Substitutions in a minibinder against a cyanobacterial NYN domain protein

The target was an NYN domain-containing protein from Cyanophyceae.

Target sequence: MDSSTPRIALLIDADNAPASKIELVFERIGRLGTIRVRRAYGNWKKDHLQGWAKILHKHAIVPIQQFDYVTGKNATDIALAIDAMDLLQTMRPEIYGIVAGDSDYTPLVVRLIASGAKVFGFGRVKTASIAFQEACTEFIPLDDAPKAAVLSPLTSNGGKRIAPAMGTNGGTSAPVSLTVVESAPAIDELPLKVFSDAIKQNQQASGWADVKSIGAYLSQRKIVKAAYNVNRWASFYKKYPALFEVQELDGKTMVRLLPEQYG

Starting binder: RRRSFRDFLEFFIEAYEFLVEDREAAAEIFAEYMPDYSAEDLERMFRENPSQIFTILLYELDDDDYDDLGRRIRRLR

A model of the two together, with the target as the first chain:
Amino acid sequence: MDSSTPRIALLIDADNAPASKIELVFERIGRLGTIRVRRAYGNWKKDHLQGWAKILHKHAIVPIQQFDYVTGKNATDIALAIDAMDLLQTMRPEIYGIVAGDSDYTPLVVRLIASGAKVFGFGRVKTASIAFQEACTEFIPLDDAPKAAVLSPLTSNGGKRIAPAMGTNGGTSAPVSLTVVESAPAIDELPLKVFSDAIKQNQQASGWADVKSIGAYLSQRKIVKAAYNVNRWASFYKKYPALFEVQELDGKTMVRLLPEQYG
Amino acid sequence: RRRSFRDFLEFFIEAYEFLVEDREAAAEIFAEYMPDYSAEDLERMFRENPSQIFTILLYELDDDDYDDLGRRIRRLR
């Protein structure tokens, strides 16, 4: 009985990954089976990714767009992991190729291998975490060859390290946040009516509304914490004390509109 | 207290596995943190577009919520 050709999912974190080395990636992984999924993840409007356009077209790689909504959040990086886990539940490829930038995908690799898949990691030795390199079934360096490394094993004294020198252990970033807003908007830029409506729709007779209770109203209107550079809505309302009063009442964070917004 | 990408990825994997292992229980628990969505909505989203759930979790939770949800998931698995 003929065995089926292994199915391969190739997932590329385009942020800081070397576009010029994608040919090597296809050479090394393509002989192992059929590449059924070819996806690259990034915010493709960023200038540092413009070298990818020809590569994406040539190799029929699907670009996956992820927007940065708050500074510091790594929304692009999580999209790759979501797709990898989804594939375990659908196509279940025998082989994953993960082209890592500087983010540490070690937990994902460990999980994929535990499921029976083989993971071929690609990245630069000097930027990919040691844990990622060691967790992969095989790690293929994408670094440029050291100058004259082929010429001279003259220094046999060892001292040579794989160039992990940059403390780029991936994932050392702050909590995930998006880059849409760098600071709190000025009062004139606020969609004041939306916040006032949200509070009025959820307020008790006293005028106080539970901050968690109004979150649903705001989310439906695409008003999210990330747009205002806060991790909690309470922190947002506290930034505008001329408009909002915030108190802790009965273990809940409550907010109300101050009357003086019209006075 | 900042959460690294590696730490968030560990949380994501645990949450995803919980949804696969027991979608109803996971959806009930996640709904406690996502006021716009019923557990039934979250089950449908997971079946149709799992990235939507995790995008919402990224936007709606603070670090304390992540820690709390992560502990609950680990206890139940």

Nothing was measured at the bench: all structures and outcomes here are computed predictions.

1. The first variant changed the binder's Arg3 to Leu and Phe5 to Ser. Arg3 had no steady target contact, while Phe5, in helix 1, lay against the target's Asp77, Ser103, Asp104 and Tyr105. Computed binding went up, making this the incumbent, the design to beat. Leu3 made no steady contact and Ser5 only grazed Asp77, but the pose shifted: binder Leu9 reached target Ile78, Ile13 reached Ala81, and Glu10 paired with Arg111. Removing a bulky ring from a polar, acidic patch may have let the helix settle, though neither substitution was tested alone.

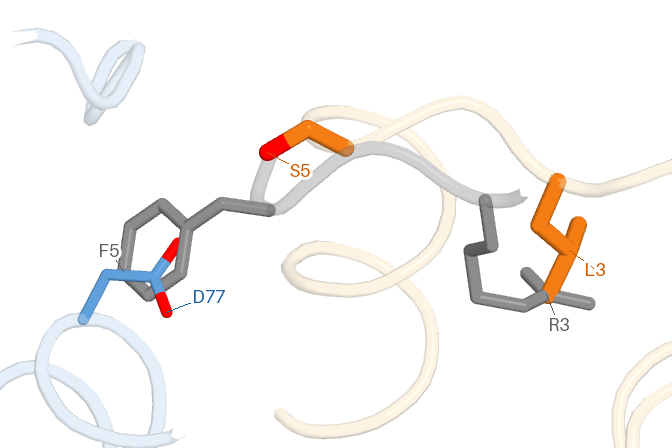
Phe5 to Ser and Arg3 to Leu with target Asp77, the old binder overlaid on the new pose; old side chains are gray, new ones orange and target residues blue. These views use one predicted model apiece and draw its polar contacts as dashes; the text follows the consensus of the predictions, so the two can differ.

2. Tyr59 to Glu replaced a helix 4 ring that touched the target's Tyr69 and Val70 and hydrogen-bonded to the Tyr69 backbone. The result was a predicted gain, and it was carried forward. Glu59 lay against target Val224 and Lys225, hydrogen-bonding to the latter's backbone, while binder Leu58 picked up Tyr69. An acid plausibly suited the neighborhood of a lysine.

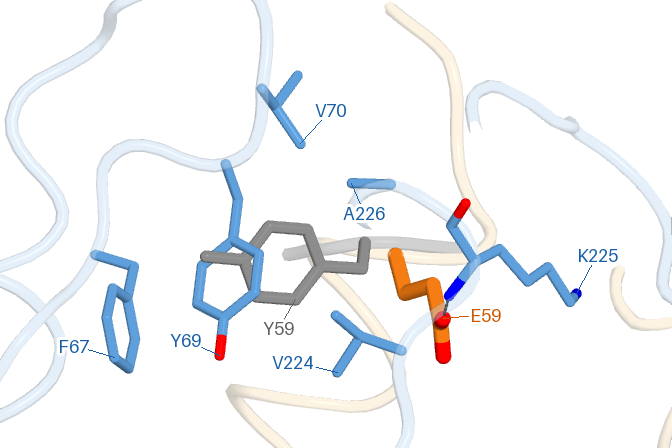
Tyr59 to Glu, with target Tyr69, Val70, Val224 and Lys225.

3. Tyr16 to Val altered a helix 1 residue that rested on the target's helical Ile82, Met85 and Asp86 and hydrogen-bonded to Asp86. The variant scored far below the incumbent. No reliable pose emerged, perhaps because valine could neither span that surface nor supply the hydrogen bond.

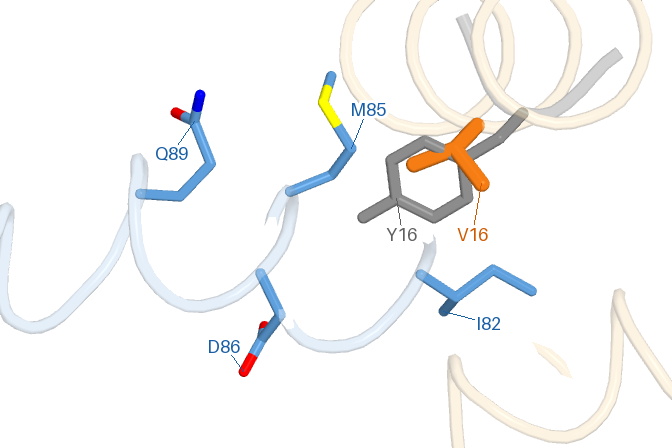
Tyr16 to Val, with target Ile82, Met85, Asp86 and Gln89.

4. Tyr16 to Phe came with Asp36 to Asn. Tyr16 had its Asp86 hydrogen bond and packing, while Asp36, in a loop, formed a salt bridge with target Lys225, touched Arg232 and hydrogen-bonded to the Trp233 backbone. The pair was predicted to bind more weakly. In a shifted pose, Phe16 kept the packing and added Gln89 but lacked the hydrogen bond, and Asn36 held no steady contact. Losing either the hydroxyl or the charge could have been responsible.

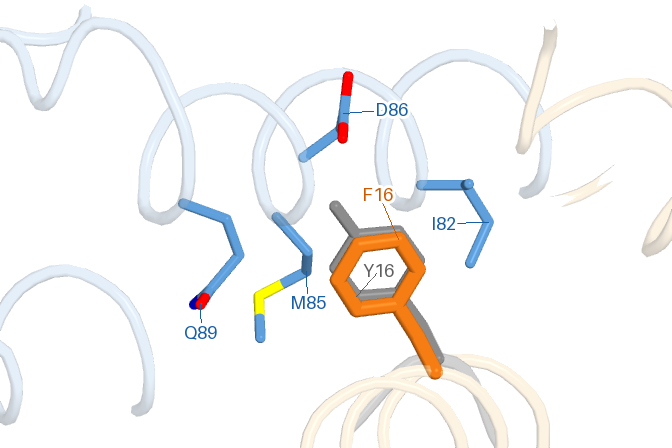
Tyr16 to Phe, with target Ile82, Met85, Asp86 and Gln89 and the old binder overlaid on the new pose.

5. Arg44 to Leu changed a helix 3 residue that only brushed the target's Ala216. Computed binding went down. Leu44 had no steady contact; elsewhere some contacts formed and others vanished, including the salt bridge from binder Glu14 to target Arg111. The local contacts did not explain the loss.

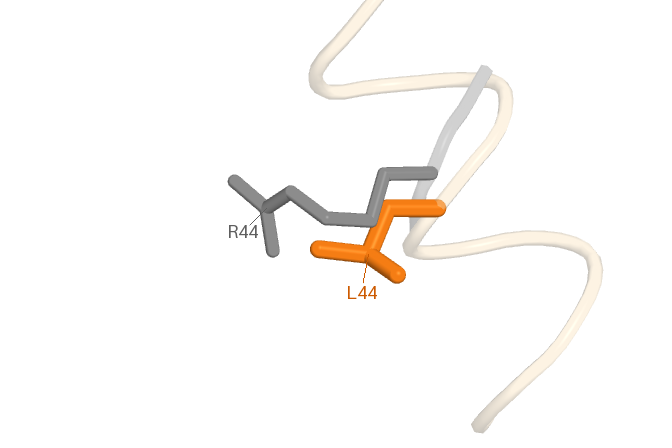
Arg44 to Leu, with the old binder overlaid on the new pose and no target residue close enough to draw.

6. Phe12 to Asp was combined with Asp41 to Glu. Phe12, in helix 1, sat on the target's Ile78, and Asp41, in helix 3, skimmed Lys212, Ser213 and Ala216. A large predicted loss followed. The pose moved, with Asp12 still against Ile78 and now paired with target Lys73, and Glu41 without a steady partner. A charge against a hydrophobic side chain probably cost more than the salt bridge repaid, although Glu41 may have contributed.

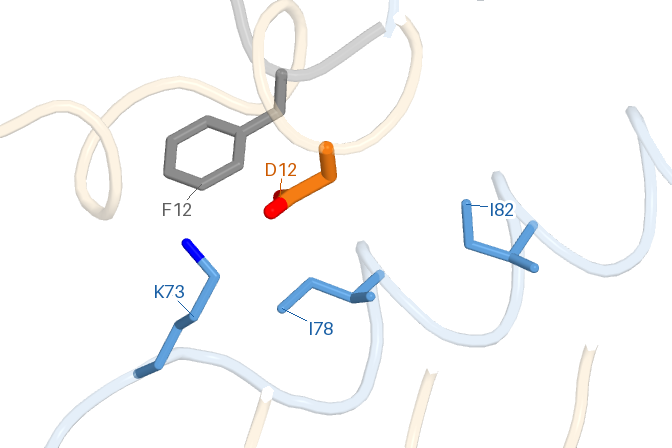
Phe12 to Asp, with target Lys73, Ile78 and Ile82.

7. Leu9 to Ala and Phe12 to Tyr changed neighbors on one face of helix 1. Leu9 contacted the target's Ile78, Ala81 and Tyr105, and Phe12 shared Ile78. Computed binding fell sharply, and the complex could not be placed with confidence. Alanine may have left a cavity, or the new hydroxyl may have been unwelcome in a nonpolar spot; the two effects could not be separated.

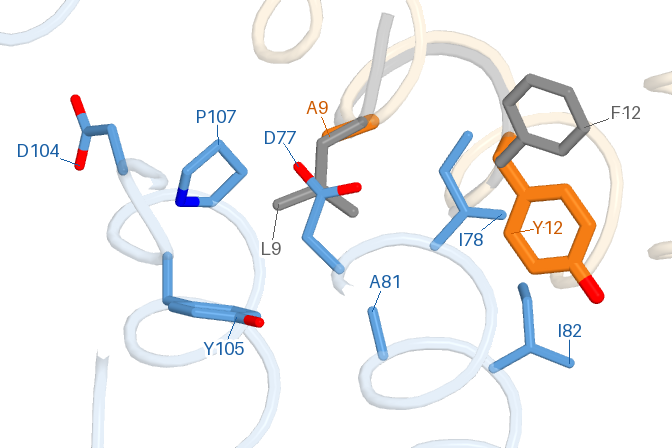
Leu9 to Ala and Phe12 to Tyr, overlaid on the earlier pose, with target residues including Ile78, Ala81 and Tyr105.

8. Phe12 to Leu, on its own, swapped the ring on target Ile78 for a smaller aliphatic group. This scored below the incumbent. Leu12 touched both Ile78 and Ile82, but binder Leu9 lost Ile78, Phe8 lost Lys73, and Glu10 lost its salt bridge to Arg111. Hydrophobicity alone was apparently not enough, and the ring's shape may have helped seat the helix.

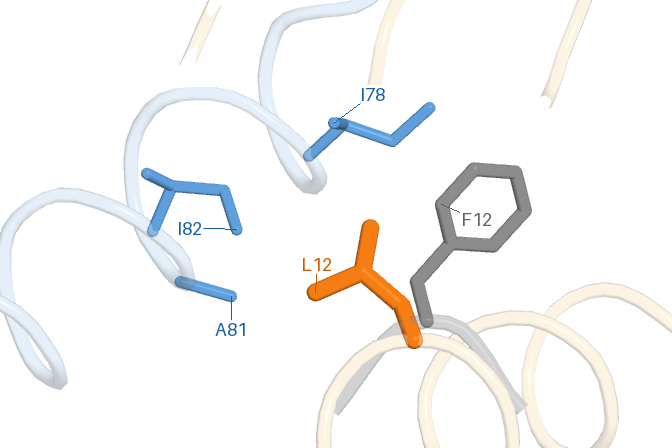
Phe12 to Leu, with target Ile78, Ala81 and Ile82.

9. Glu14 to Ile accompanied Tyr16 to Arg. In helix 1, Glu14 had paired with the target's Arg111, and Tyr16 had covered Ile82, Met85 and Asp86. The variant was predicted to bind much more weakly. Arg16 formed a salt bridge with Asp86 and still touched Ile82 and Met85, but Ile14 had no steady contact, and the shifted helix lost its hold on target Ala81. A flexible cation was probably a poor stand-in for the ring, though Ile14 confounded the comparison.

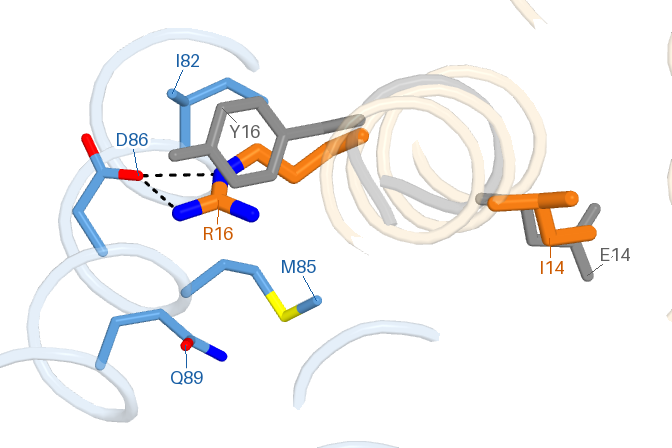
Tyr16 to Arg and Glu14 to Ile, with target Ile82, Met85, Asp86 and Gln89 and the old binder overlaid on the new pose.

10. Tyr37 to Met was paired with Phe54 to Gln. Tyr37, in a loop, lightly touched the target's Lys212, Gly215, Ala216 and Ser219, while Phe54, in helix 4, pressed on Gln66, Ile78, Ala79 and Ile82. The predicted loss was large, with no dependable pose. Putting an amide into Phe54's mostly nonpolar patch seemed the likelier cause, but either ring could also have supported the binder's own fold.

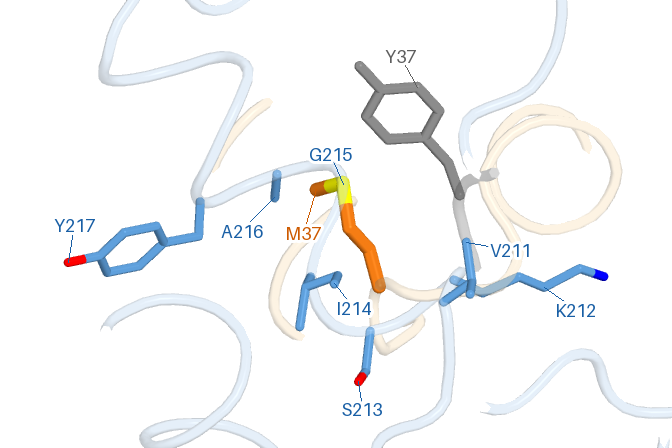
Tyr37 to Met, overlaid on the earlier pose, with target residues Val211 through Tyr217.

11. Tyr16 to Trp enlarged the ring that lay on target Ile82 and Met85 and hydrogen-bonded to Asp86. Computed binding dropped steeply. Trp16 touched the same residues without the hydrogen bond, and binder Glu10 and Glu14 both lost target Arg111. As a lone substitution, it suggested that the site needed tyrosine's particular size and donor geometry, beyond simply an aromatic ring.

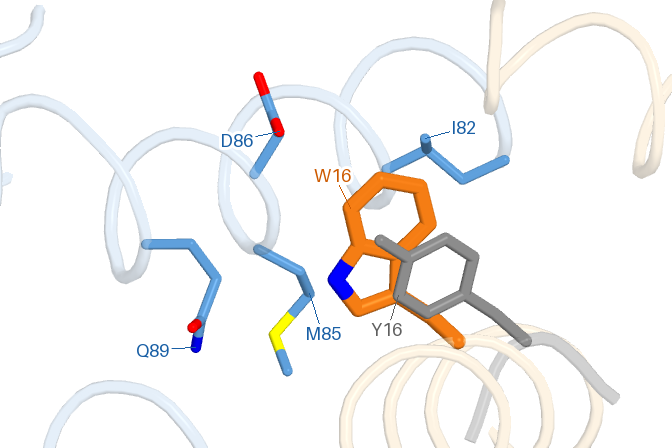
Tyr16 to Trp, with target Ile82, Met85, Asp86 and Gln89.

12. Phe8 to Lys and Leu58 to Asp replaced two hydrophobic residues with charged ones. Phe8, in helix 1, touched the target's Lys73 and Ile78, and Leu58, in helix 4, touched Tyr69, Ala75 and Ile78. The variant was predicted to bind more tightly and became the incumbent. Lys8 formed a salt bridge with target Asp77, Asp58 hydrogen-bonded to Tyr69, and both still touched Ile78. As the pose shifted, binder Ser5 also hydrogen-bonded to the Asp104 backbone. These positions probably bordered the hydrophobic patch, where polar groups could find partners, but neither substitution could be credited alone.

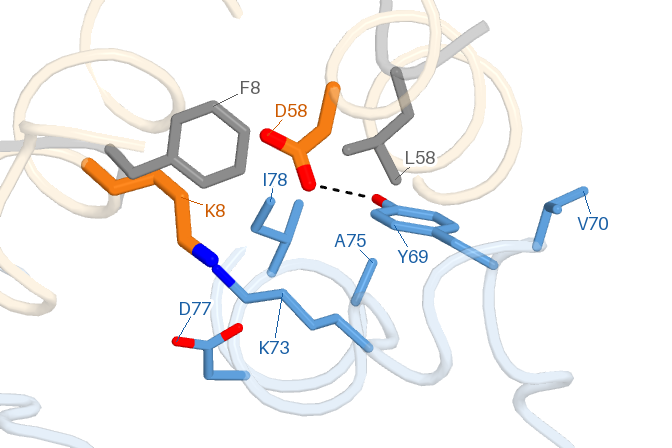
Leu58 to Asp and Phe8 to Lys, with target residues including Tyr69, Lys73, Asp77 and Ile78.

13. Glu10 to Leu removed a helix 1 acid that touched the target's Pro107 and paired with Arg111. Computed binding was essentially unchanged, and the incumbent stayed. Leu10 kept Pro107, while binder Glu17 gained packing against Arg111. The salt bridge appeared dispensable, perhaps because another acid was close by.

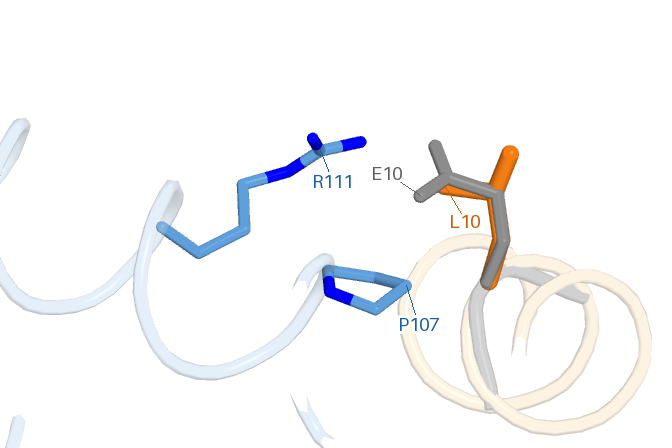
Glu10 to Leu, with target Pro107 and Arg111 and the old binder overlaid on the new pose.

14. Glu10 to Asp came with Pro50 to Arg. Glu10 contacted the target's Pro107 and Arg111, and Pro50, in helix 4, rested on Asp86. The pair scored far below the incumbent and gave no trustworthy pose. Since position 10 had tolerated leucine, suspicion fell on Arg50, which may have crowded the interface or disturbed its helix, though it was not tested alone.

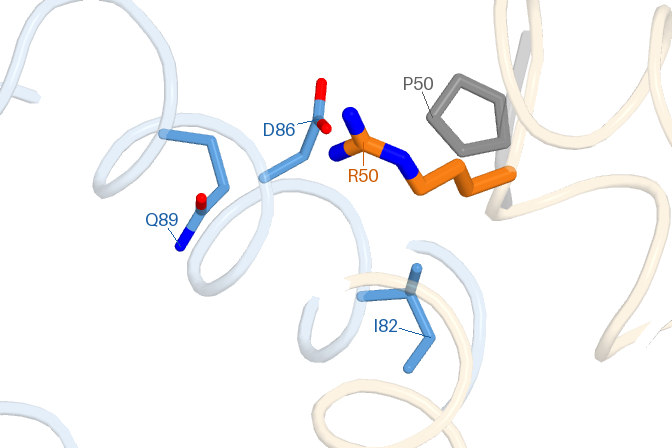
Pro50 to Arg, overlaid on the earlier pose, with target Ile82, Asp86 and Gln89.

15. Glu14 to Gln was combined with Asp58 to Gly. Glu14 by now only grazed the target's Arg111, while Asp58 hydrogen-bonded to Tyr69 and touched Ile78. There was no appreciable predicted change, so neither was kept. The pose shifted, Gln14 had no steady contact, and Gly58 made only glancing contact with Tyr69 and Ile78. Unless the effects cancelled, the Asp58 hydrogen bond was worth little.

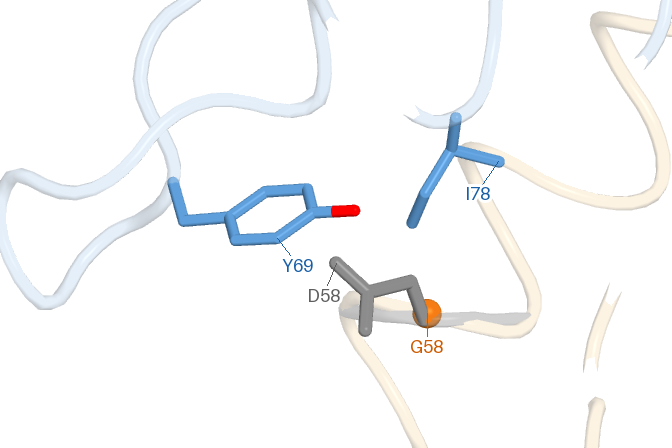
Asp58 to Gly, with target Tyr69 and Ile78 and the old binder overlaid on the new pose.

16. Tyr16 to Gly stripped away the side chain covering the target's Ile82, Met85 and Asp86. This was predicted to bind far more weakly. Gly16 just reached Met85, and in the shifted pose binder Lys8 lost Ile78 and Glu10 lost Arg111. The missing packing and hydrogen bond were likely causes, possibly compounded by glycine's poor helix propensity.

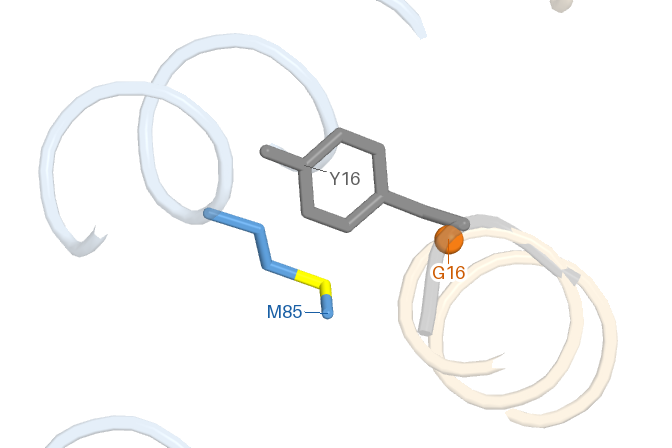
Tyr16 to Gly, with target Met85 and the old binder overlaid on the new pose.

17. Glu10 to Asn and Asp58 to Asn neutralized the acids that engaged the target's Arg111 and Tyr69, respectively. The variant scored about level with the incumbent, which was retained. In a shifted pose, Asn10 kept Pro107 and hydrogen-bonded to Arg111, while Asn58 kept Ile78 but lost Tyr69. Neither position seemed to need a negative charge.

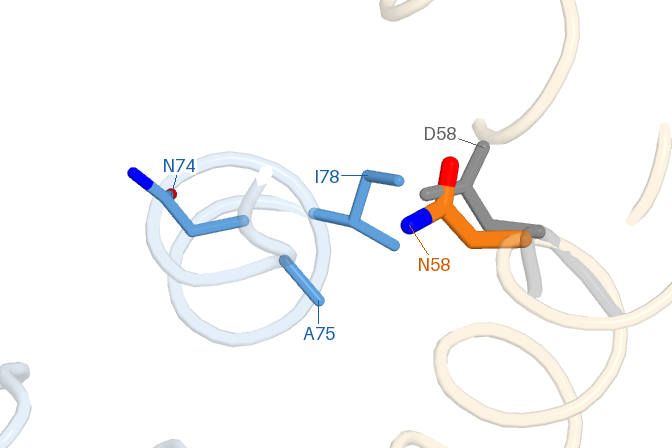
Asp58 to Asn, with target Asn74, Ala75 and Ile78 and the old binder overlaid on the new pose.

The best design was variant 12, carrying Arg3 to Leu, Phe5 to Ser, Phe8 to Lys, Leu58 to Asp and Tyr59 to Glu. It was predicted to bind much more tightly than the start, with a confidently modelled interface.

Final binder: RRLSSRDKLEFFIEAYEFLVEDREAAAEIFAEYMPDYSAEDLERMFRENPSQIFTILDEELDDDDYDDLGRRIRRLR

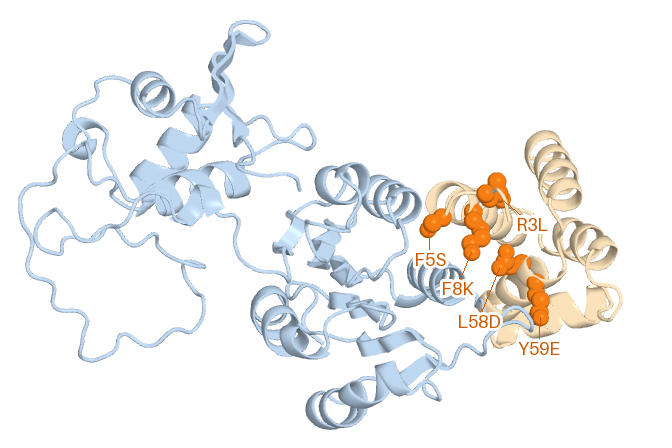
The final complex, with the target pale blue, the binder pale orange and side chains differing from the start as orange spheres.

The predictions favored a binder whose helices 1 and 4 covered the target's hydrophobic Ile78, Ile82 and Met85, with binder Ile13 extending to Pro107 and Leu108. The clearest requirement was tyrosine at binder position 16, packing on Ile82 and Met85 while hydrogen-bonding to Asp86. Phenylalanine was preferred at position 12, against Ile78. Leu9, Pro50 and Phe54 also looked worth keeping, though each was changed only alongside another residue.

Around that center, the predictions favored polar side chains: serine at binder position 5 near target Asp104, lysine at 8 facing Asp77, and glutamate at 59, with only the last tested alone. Positions 10, 14 and 58 tolerated some neutral replacements. The changes to avoid were shrinking or enlarging Tyr16 and trading the central rings for charged or amide side chains: variants with charges at 12 or 16 suffered large predicted losses even when they made new salt bridges.